# Nanobody substitutions against a Uso1/P115-like head domain

The target is the vesicle tethering protein Uso1/P115-like head domain-containing protein from Strongyloidea.

Target sequence: MLKKPVFIPSLLAAIDDYDITVRRVGIQLLTSLLRHRGPEVQAAVMAQPTGVPHLVDIVHDRREVVRNEAVLMLCELSRSNSQIQQLLAYENTFVHLLDIIDTEPLDSIIIEDCLFVILNLLRKNAMNQQLFRENNLIARLCVVLNAFLYGSEEEPDGGEWVKQRTANIIFLLQVIRSLVSPDNSGTNTHAAQKAIHQTSSFYHCS

Starting nanobody, numbered sequentially along the chain: QVQLVESGGGLVQVGGSLRLSCVVSGSIDDYYWMGWYRQAPGKRREMVADITSLGSANYAGSVKGRFTISRDNAKKTSYLQMNNVKPEDTGVYYCRLIAVSVYWGQGTQVTVSS

Predicted structure:
Amino acid sequence: MLKKPVFIPSLLAAIDDYDITVRRVGIQLLTSLLRHRGPEVQAAVMAQPTGVPHLVDIVHDRREVVRNEAVLMLCELSRSNSQIQQLLAYENTFVHLLDIIDTEPLDSIIIEDCLFVILNLLRKNAMNQQLFRENNLIARLCVVLNAFLYGSEEEPDGGEWVKQRTANIIFLLQVIRSLVSPDNSGTNTHAAQKAIHQTSSFYHCS
Amino acid sequence: QVQLVESGGGLVQVGGSLRLSCVVSGSIDDYYWMGWYRQAPGKRREMVADITSLGSANYAGSVKGRFTISRDNAKKTSYLQMNNVKPEDTGVYYCRLIAVSVYWGQGTQVTVSS
Repeated sequence: MLKKPVFIPSLLAAIDDYDITVRRVGIQLLTSLLRHRGPEVQAAVMAQPTGVPHLVDIVHDRREVVRNEAVLMLCELSRSNSQIQQLLAYENTFVHLLDIIDTEPLDSIIIEDCLFVILNLLRKNAMNQQLFRENNLIARLCVVLNAFLYGSEEEPDGGEWVKQRTANIIFLLQVIRSLVSPDNSGTNTHAAQKAIHQTSSFYHCS
Repeated sequence: QVQLVESGGGLVQVGGSLRLSCVVSGSIDDYYWMGWYRQAPGKRREMVADITSLGSANYAGSVKGRFTISRDNAKKTSYLQMNNVKPEDTGVYYCRLIAVSVYWGQGTQVTVSS
């Protein structure tokens, strides 16, 4: 099935259907294929001239359920493939995911999924880390961190809300750590020192 | 230096309306959240409304449907439109800025009288 030259193009066409049910089935099928036959499906998507840009655009779907399923699809698409990770960063995926985070409650599951994709794109990828810094996106992470630390409402102890909020904070800290790690290869030392300074002064000033 | 200046507080009759403003002075990055909090005498400071960088607003249940938070990014200003005010809305209203650093305004008094 995956070896037929028209299967992936047909799946990408289904994801563009004006019928939300068809779009959702298409995204869910692609996600399942990525989960179970990842490298083969990644290669087939890469073979399409606009495959990766097409998939990134789905995170702009006005239907929240489609948007959220697209983020889950990007989690699988970005797994263990540096070439796809670089293409996703080029398609402005960082900004799109940060925009979703800016519109969601801090205990939302979708925030974890967005942060996981961001982490996949940044971890052990010096080019993507540099792009993230150059677009001033570390400042956006600091705003989100402050929203977690100094957000206004007391919440019930021990609930699922507390567990999900804690998971989101942990993923956010892992994203920040990937940007400031001294073990990054190359000449990112000055950018990493700046990011560490911004993050450290924020933690310690409060 | 970043400072928050609230205005628009004062005396308002039950059922009336009042609009609070908060202007951010100083240099800040483009992405920040703004909020309004209030404190009645003898009570804890509580969230009234906040608004994210992209304009997503959240409200406390006690003010939902009556108050509206908005922002004007060009003026670095947040507004709290208070309609159909009640005696329990009386208190000091504080502007909050959540940016790379977190700031509070000095507060503005709102008093609802019958």

All structures and binding effects here are computed estimates, and none has been tested by experiment.

## CDR2 and its neighbouring loops

Does the binder sacrifice binding strength with L54N in CDR2 and S101M in CDR3?

Prediction: Yes, strength is sacrificed. The binder's L54 lies against target D99, D102 and T103, whereas the more polar N54 reaches only D102. Its side chain hydrogen-bonds there, but the backbone bonds from binder positions 53 and 54 disappear. That loss may outweigh new contacts, including binder M101 against target F202. The starting design remains the parent sequence.

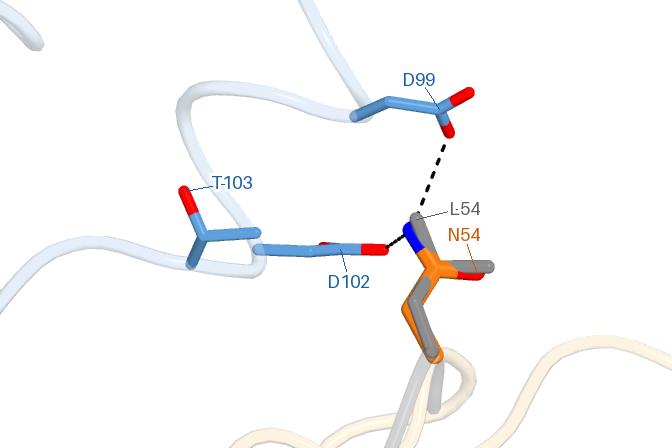
L54N is shown near target D99, D102 and T103, with the old side chain gray, the new one orange and target residues blue. Here and below, any dashes link polar atoms that lie close in one sampled model; a bond that most other predictions lack is treated as absent in the text.

Does the binder attach better after W33R in CDR1, together with S101M?

Prediction: Yes, it attaches better. The binder's R33 keeps tryptophan's packing on target V143 and A147, but gives up the L106 contact and a hydrogen bond to D102. Binder M101 only grazes target N146 and K194. These contacts do not explain the gain, though a positive charge may suit the acidic surface nearby. Both substitutions enter the parent sequence.

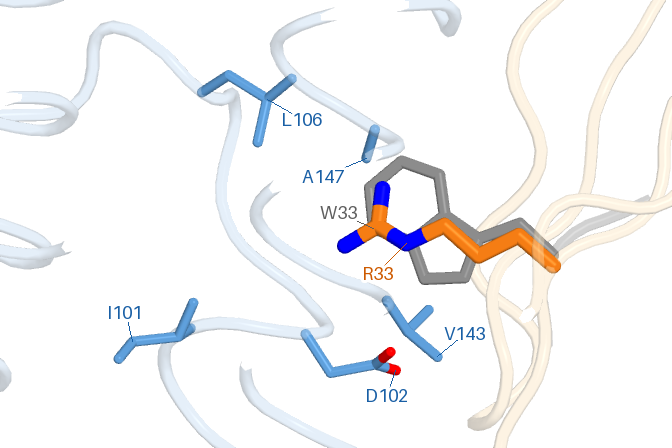
W33R is shown with target D102, L106, V143 and A147.

What affinity change is expected from L54T in CDR2 with R96Y in CDR3?

Prediction: A large decrease. In the parent sequence, binder L54 covers target D99, D102 and T103, while binder R96 rests on target Y150 and hydrogen-bonds to its backbone. The mutant has no reliable placement, so any cause is uncertain. Threonine, like asparagine, may be too short and polar to replace leucine. Neither substitution is kept.

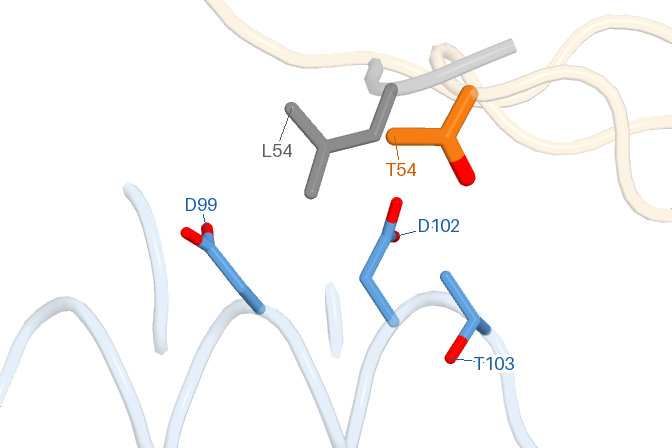
L54T is shown beside target D99, D102 and T103.

## CDR3 and CDR1 along the N146 helix

Is the mutant with Y32R in CDR1 and I98V in CDR3 affinity-enhancing, affinity-reducing or neutral?

Prediction: Strongly affinity-reducing. The binder's Y32 only brushes target V143, while its I98 packs against target N146. Valine removes a carbon from that packing, and arginine puts a charge where a ring might support the loop. Either could matter, but the mutant cannot be positioned with confidence. The parent sequence stands.

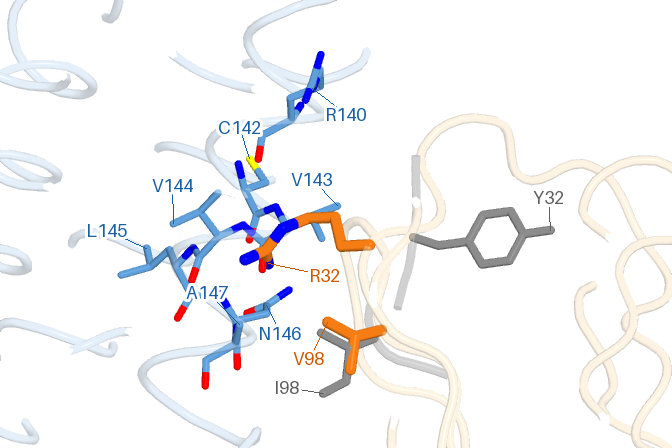
I98V and Y32R are overlaid on the earlier design's pose, near target V143, N146 and A147.

Would I98H and V102G, both in CDR3, tighten or loosen the grip?

Prediction: Loosen it greatly. Binder I98 and V102 both lean on target N146, and V102 also meets target Y150. Histidine is flatter and more polar than isoleucine, and glycine has no side chain to pack. Lost nonpolar cover is a plausible cause, although the mutant's pose is too uncertain to tell. Both are dropped.

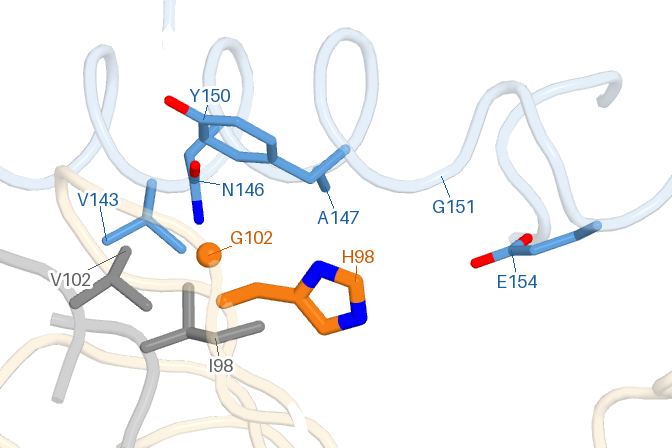
I98H and V102G are shown with target N146, A147 and Y150.

Do R33K in CDR1 and V100Y in CDR3 cost binding strength?

Prediction: Yes, a great deal. Binder R33 lies on target V143 and A147. Binder V100 sits against target A139 and C142, with its backbone bonded to N146. Tyrosine may be too bulky there, and lysine keeps arginine's charge without its flat tip. With no dependable pose, both explanations are tentative, and the parent sequence is unchanged.

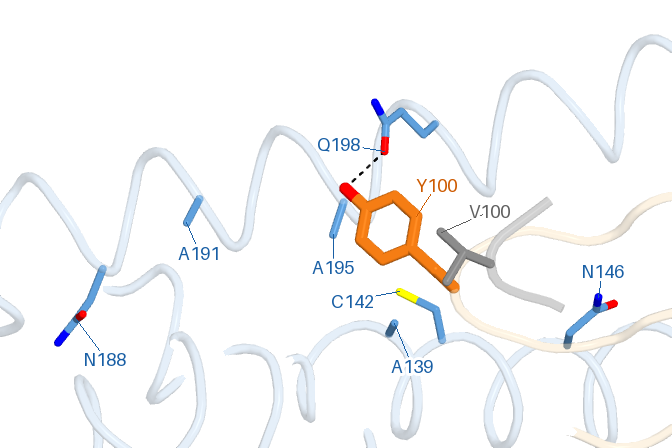
V100Y is shown near target A139, C142, N146 and A191.

## The Y150 edge and the loop contacts

Does the binder hold on better after R96S and A99E in CDR3?

Prediction: No, it holds far less well. Binder S96 loses arginine's contacts with target Y150, though binder Y37 and W104 now reach that residue. Binder E99 keeps the backbone bond to target N146. Over in CDR2, the backbone bonds from S53 and L54 to target D102 vanish, suggesting that the whole binder shifts. The mutant is set aside.

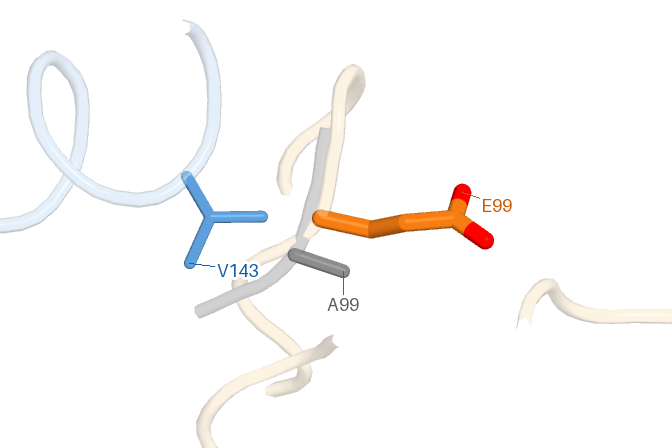
A99E is shown beside target V143.

How is affinity expected to change with S53H in CDR2 and R96E in CDR3?

Prediction: It decreases. Binder H53 lacks the backbone bond that serine makes to target D102. Binder E96 scarcely meets target Y150, whose backbone bonds to binder Y37 instead. Turning a positive charge negative may also be unfavorable near the target's E153 to E155 loop. The parent sequence stays.

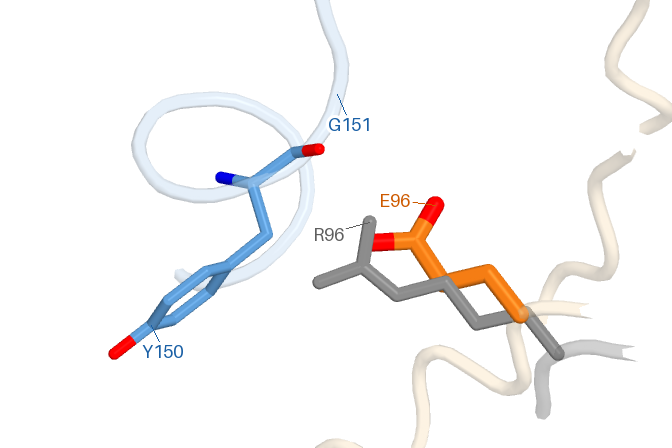
R96E is shown with target Y150 and G151.

How would you classify Y32H in CDR1 with M101I in CDR3: enhancing, reducing or neutral?

Prediction: Sharply affinity-reducing. Both binder positions make only glancing contact before and after, 32 with target V143 and 101 with target N146. Elsewhere, the CDR2 backbone bonds to target D102 are lost, as is binder V100's packing on target C142. These peripheral residues may help shape the loops. Neither substitution is retained.

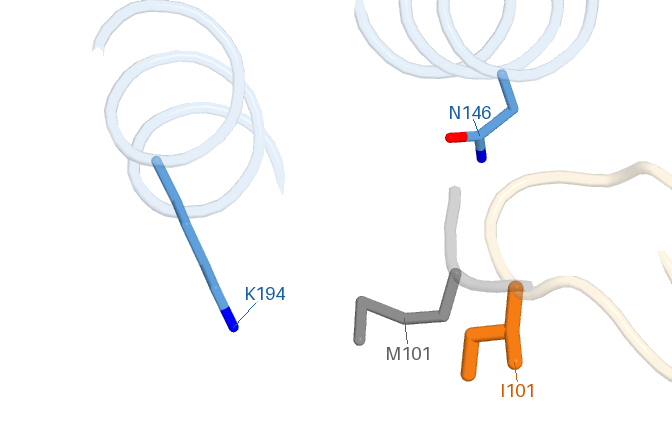
M101I is shown near target N146 and K194.

Would R33K in CDR1 with S53A in CDR2 make the grip tighter or looser?

Prediction: Much looser. Binder K33 still packs on target V143 and A147, but binder A53 loses the backbone bond to target D102, and binder L54 leaves target T103. New bonds from binder Y31 to target D102 and R140 apparently do not compensate. Both K33 mutants fare poorly, though each carries another substitution. The parent sequence keeps R33 and S53.

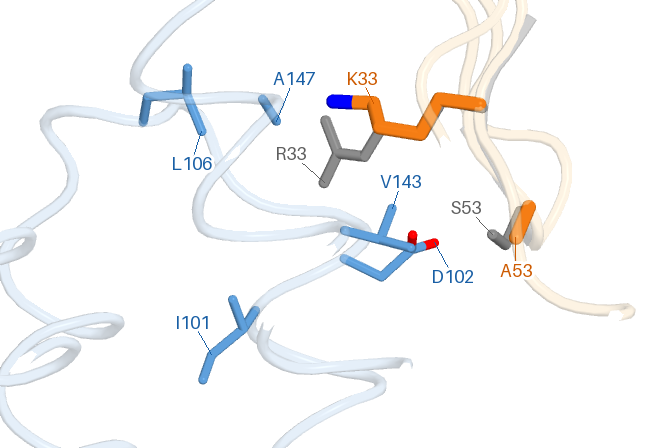
R33K and S53A are shown with target D102, V143 and A147.

Is binding strength sacrificed by R96L and A99S in CDR3?

Prediction: No, strength improves. Binder S99 preserves the backbone bond to target N146, while binder L96 gives up arginine's hydrogen bond and only skims target Y150. The contacts leave the gain unexplained. Leucine may fit the binder's own surface better than the tyrosine, serine or glutamate tried there. This mutant becomes the parent sequence.

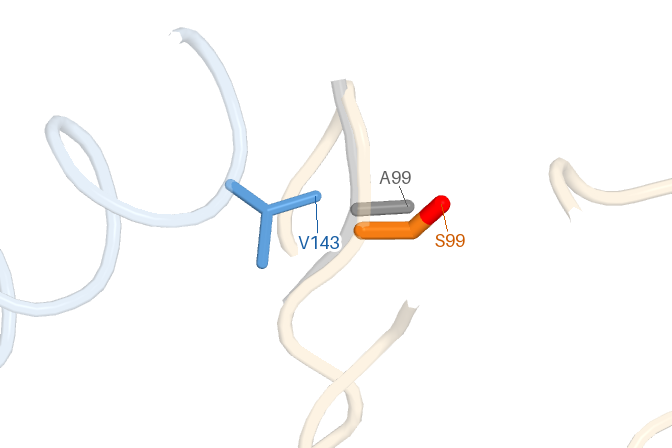
A99S is shown next to target V143.

## The D102 patch and the CDR3 tip

Does the binder attach better with T52S and N58K in CDR2 and S99A in CDR3?

Prediction: Yes, attachment improves. Binder S52 still packs on and bonds to target D102, but releases its backbone. Binder R33 leaves target A147, bonds to that backbone and forms a salt bridge with D102, perhaps using room freed by threonine's methyl group. Binder K58 brings a positive charge into light contact with target E153, and the restored A99 keeps its backbone bond to target N146. All three are carried forward, with individual credit unresolved.

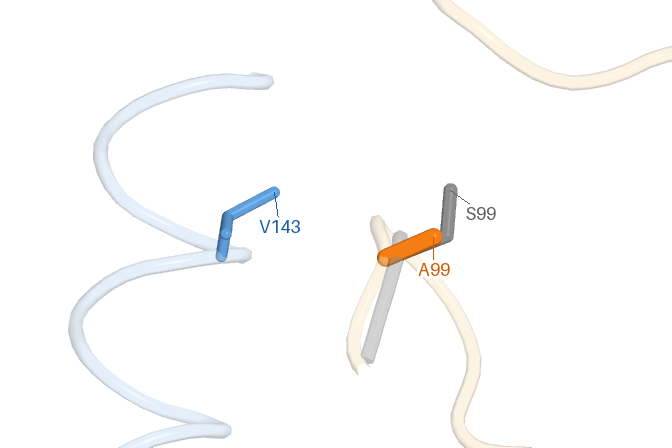
S99A is shown near target V143, with the earlier binder overlaid on the mutant's pose.

What is the expected affinity change for S53H in CDR2 with V100I in CDR3?

Prediction: None to speak of. This time binder H53 retains the backbone bond to target D102, so histidine itself need not break it. Binder I100, like valine, packs on target A139 and bonds through its backbone to N146. Similar branched shapes probably serve equally well. The parent sequence is retained.

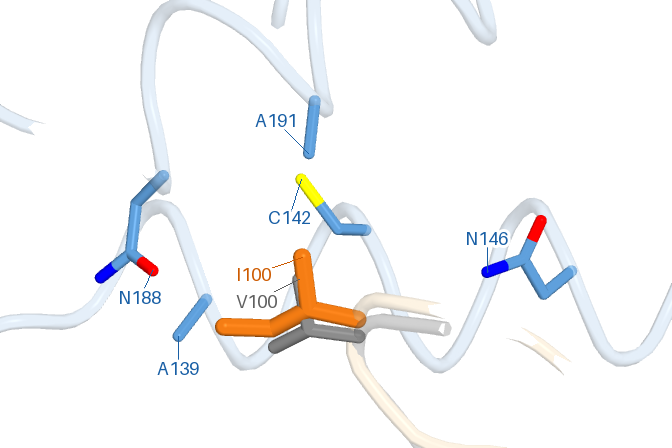
V100I is shown with target A139, C142 and N146.

Do S52R in CDR2 and V102Y in CDR3 enhance affinity, reduce it or leave it alone?

Prediction: They reduce it greatly. Binder R52 bonds to the backbone of target D102 and E104 and forms a salt bridge with E153. However, binder R33 loses its hold on target D102 and V143, possibly displaced by the second arginine. Binder Y102 meets target Y150 but lacks valine's packing on N146. Both substitutions are discarded.

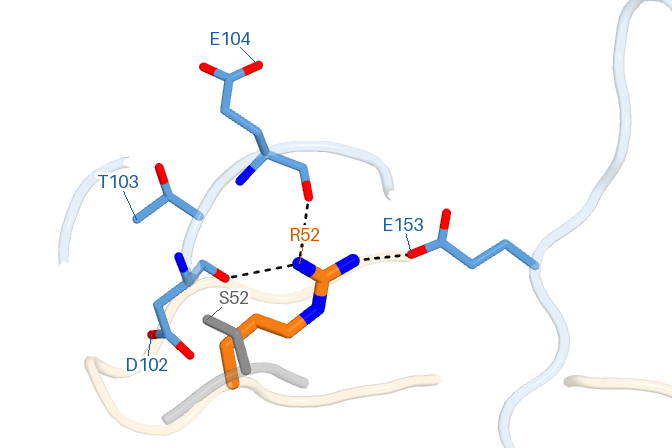
S52R is shown among target D102, T103, E104 and E153.

Would L96F and V100A in CDR3 tighten or loosen the hold?

Prediction: Loosen it considerably. Binder F96 loses even leucine's light touch on target Y150. Binder A100 keeps its backbone bond to target N146 but no longer packs on A139, probably because it is too short. Bonds from binder S53 to target D102 and from binder Y37 to target S152 also disappear. The parent sequence stands.

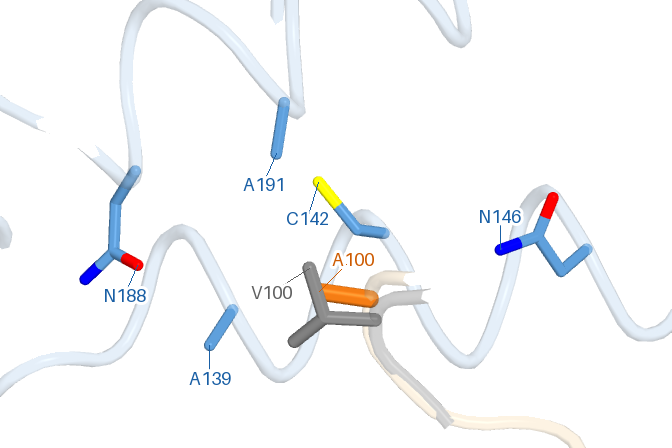
V100A is shown near target A139, C142 and N146.

## What this target favors

The best design carries W33R, T52S, N58K, R96L and S101M. Its modelled interface is confident, and it is predicted to bind far better than the start.

Final sequence: QVQLVESGGGLVQVGGSLRLSCVVSGSIDDYYRMGWYRQAPGKRREMVADISSLGSAKYAGSVKGRFTISRDNAKKTSYLQMNNVKPEDTGVYYCLLIAVMVYWGQGTQVTVSS

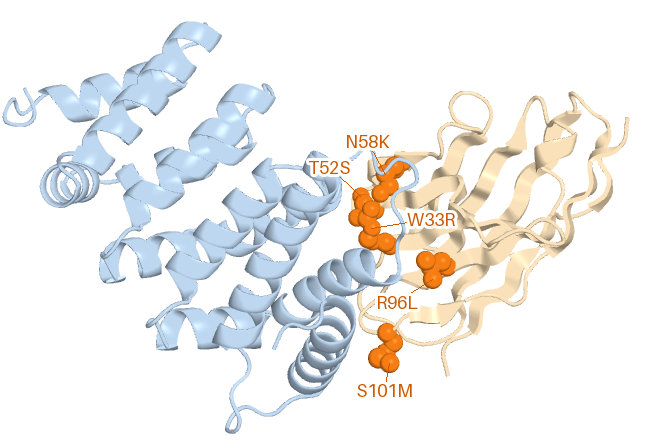
The final complex shows the target in pale blue, the binder in pale orange and side chains that differ from the start as orange spheres.

The predictions favor a binder that holds two sites together. Around target D102, they favor binder R33 for a salt bridge, a small hydrogen-bonding S52, L54 for packing, and backbone bonds from positions 53 and 54. Around target N146, they favor backbone bonds from binder positions 99 and 100, with branched nonpolar side chains: I98, valine or isoleucine at 100, and V102. Alanine or serine suits binder position 99, and leucine fares best at 96.

Predicted losses accompany lysine at binder position 33, arginine at 52, short polar residues at 54, aromatics at 96, tyrosine or alanine at 100, and changes to Y32, I98 or V102. Since every mutant combines substitutions, these preferences are inferences. The recurring lesson is to preserve the CDR2 backbone bonds and CDR3 packing, because new contacts elsewhere seldom appear to repay their loss.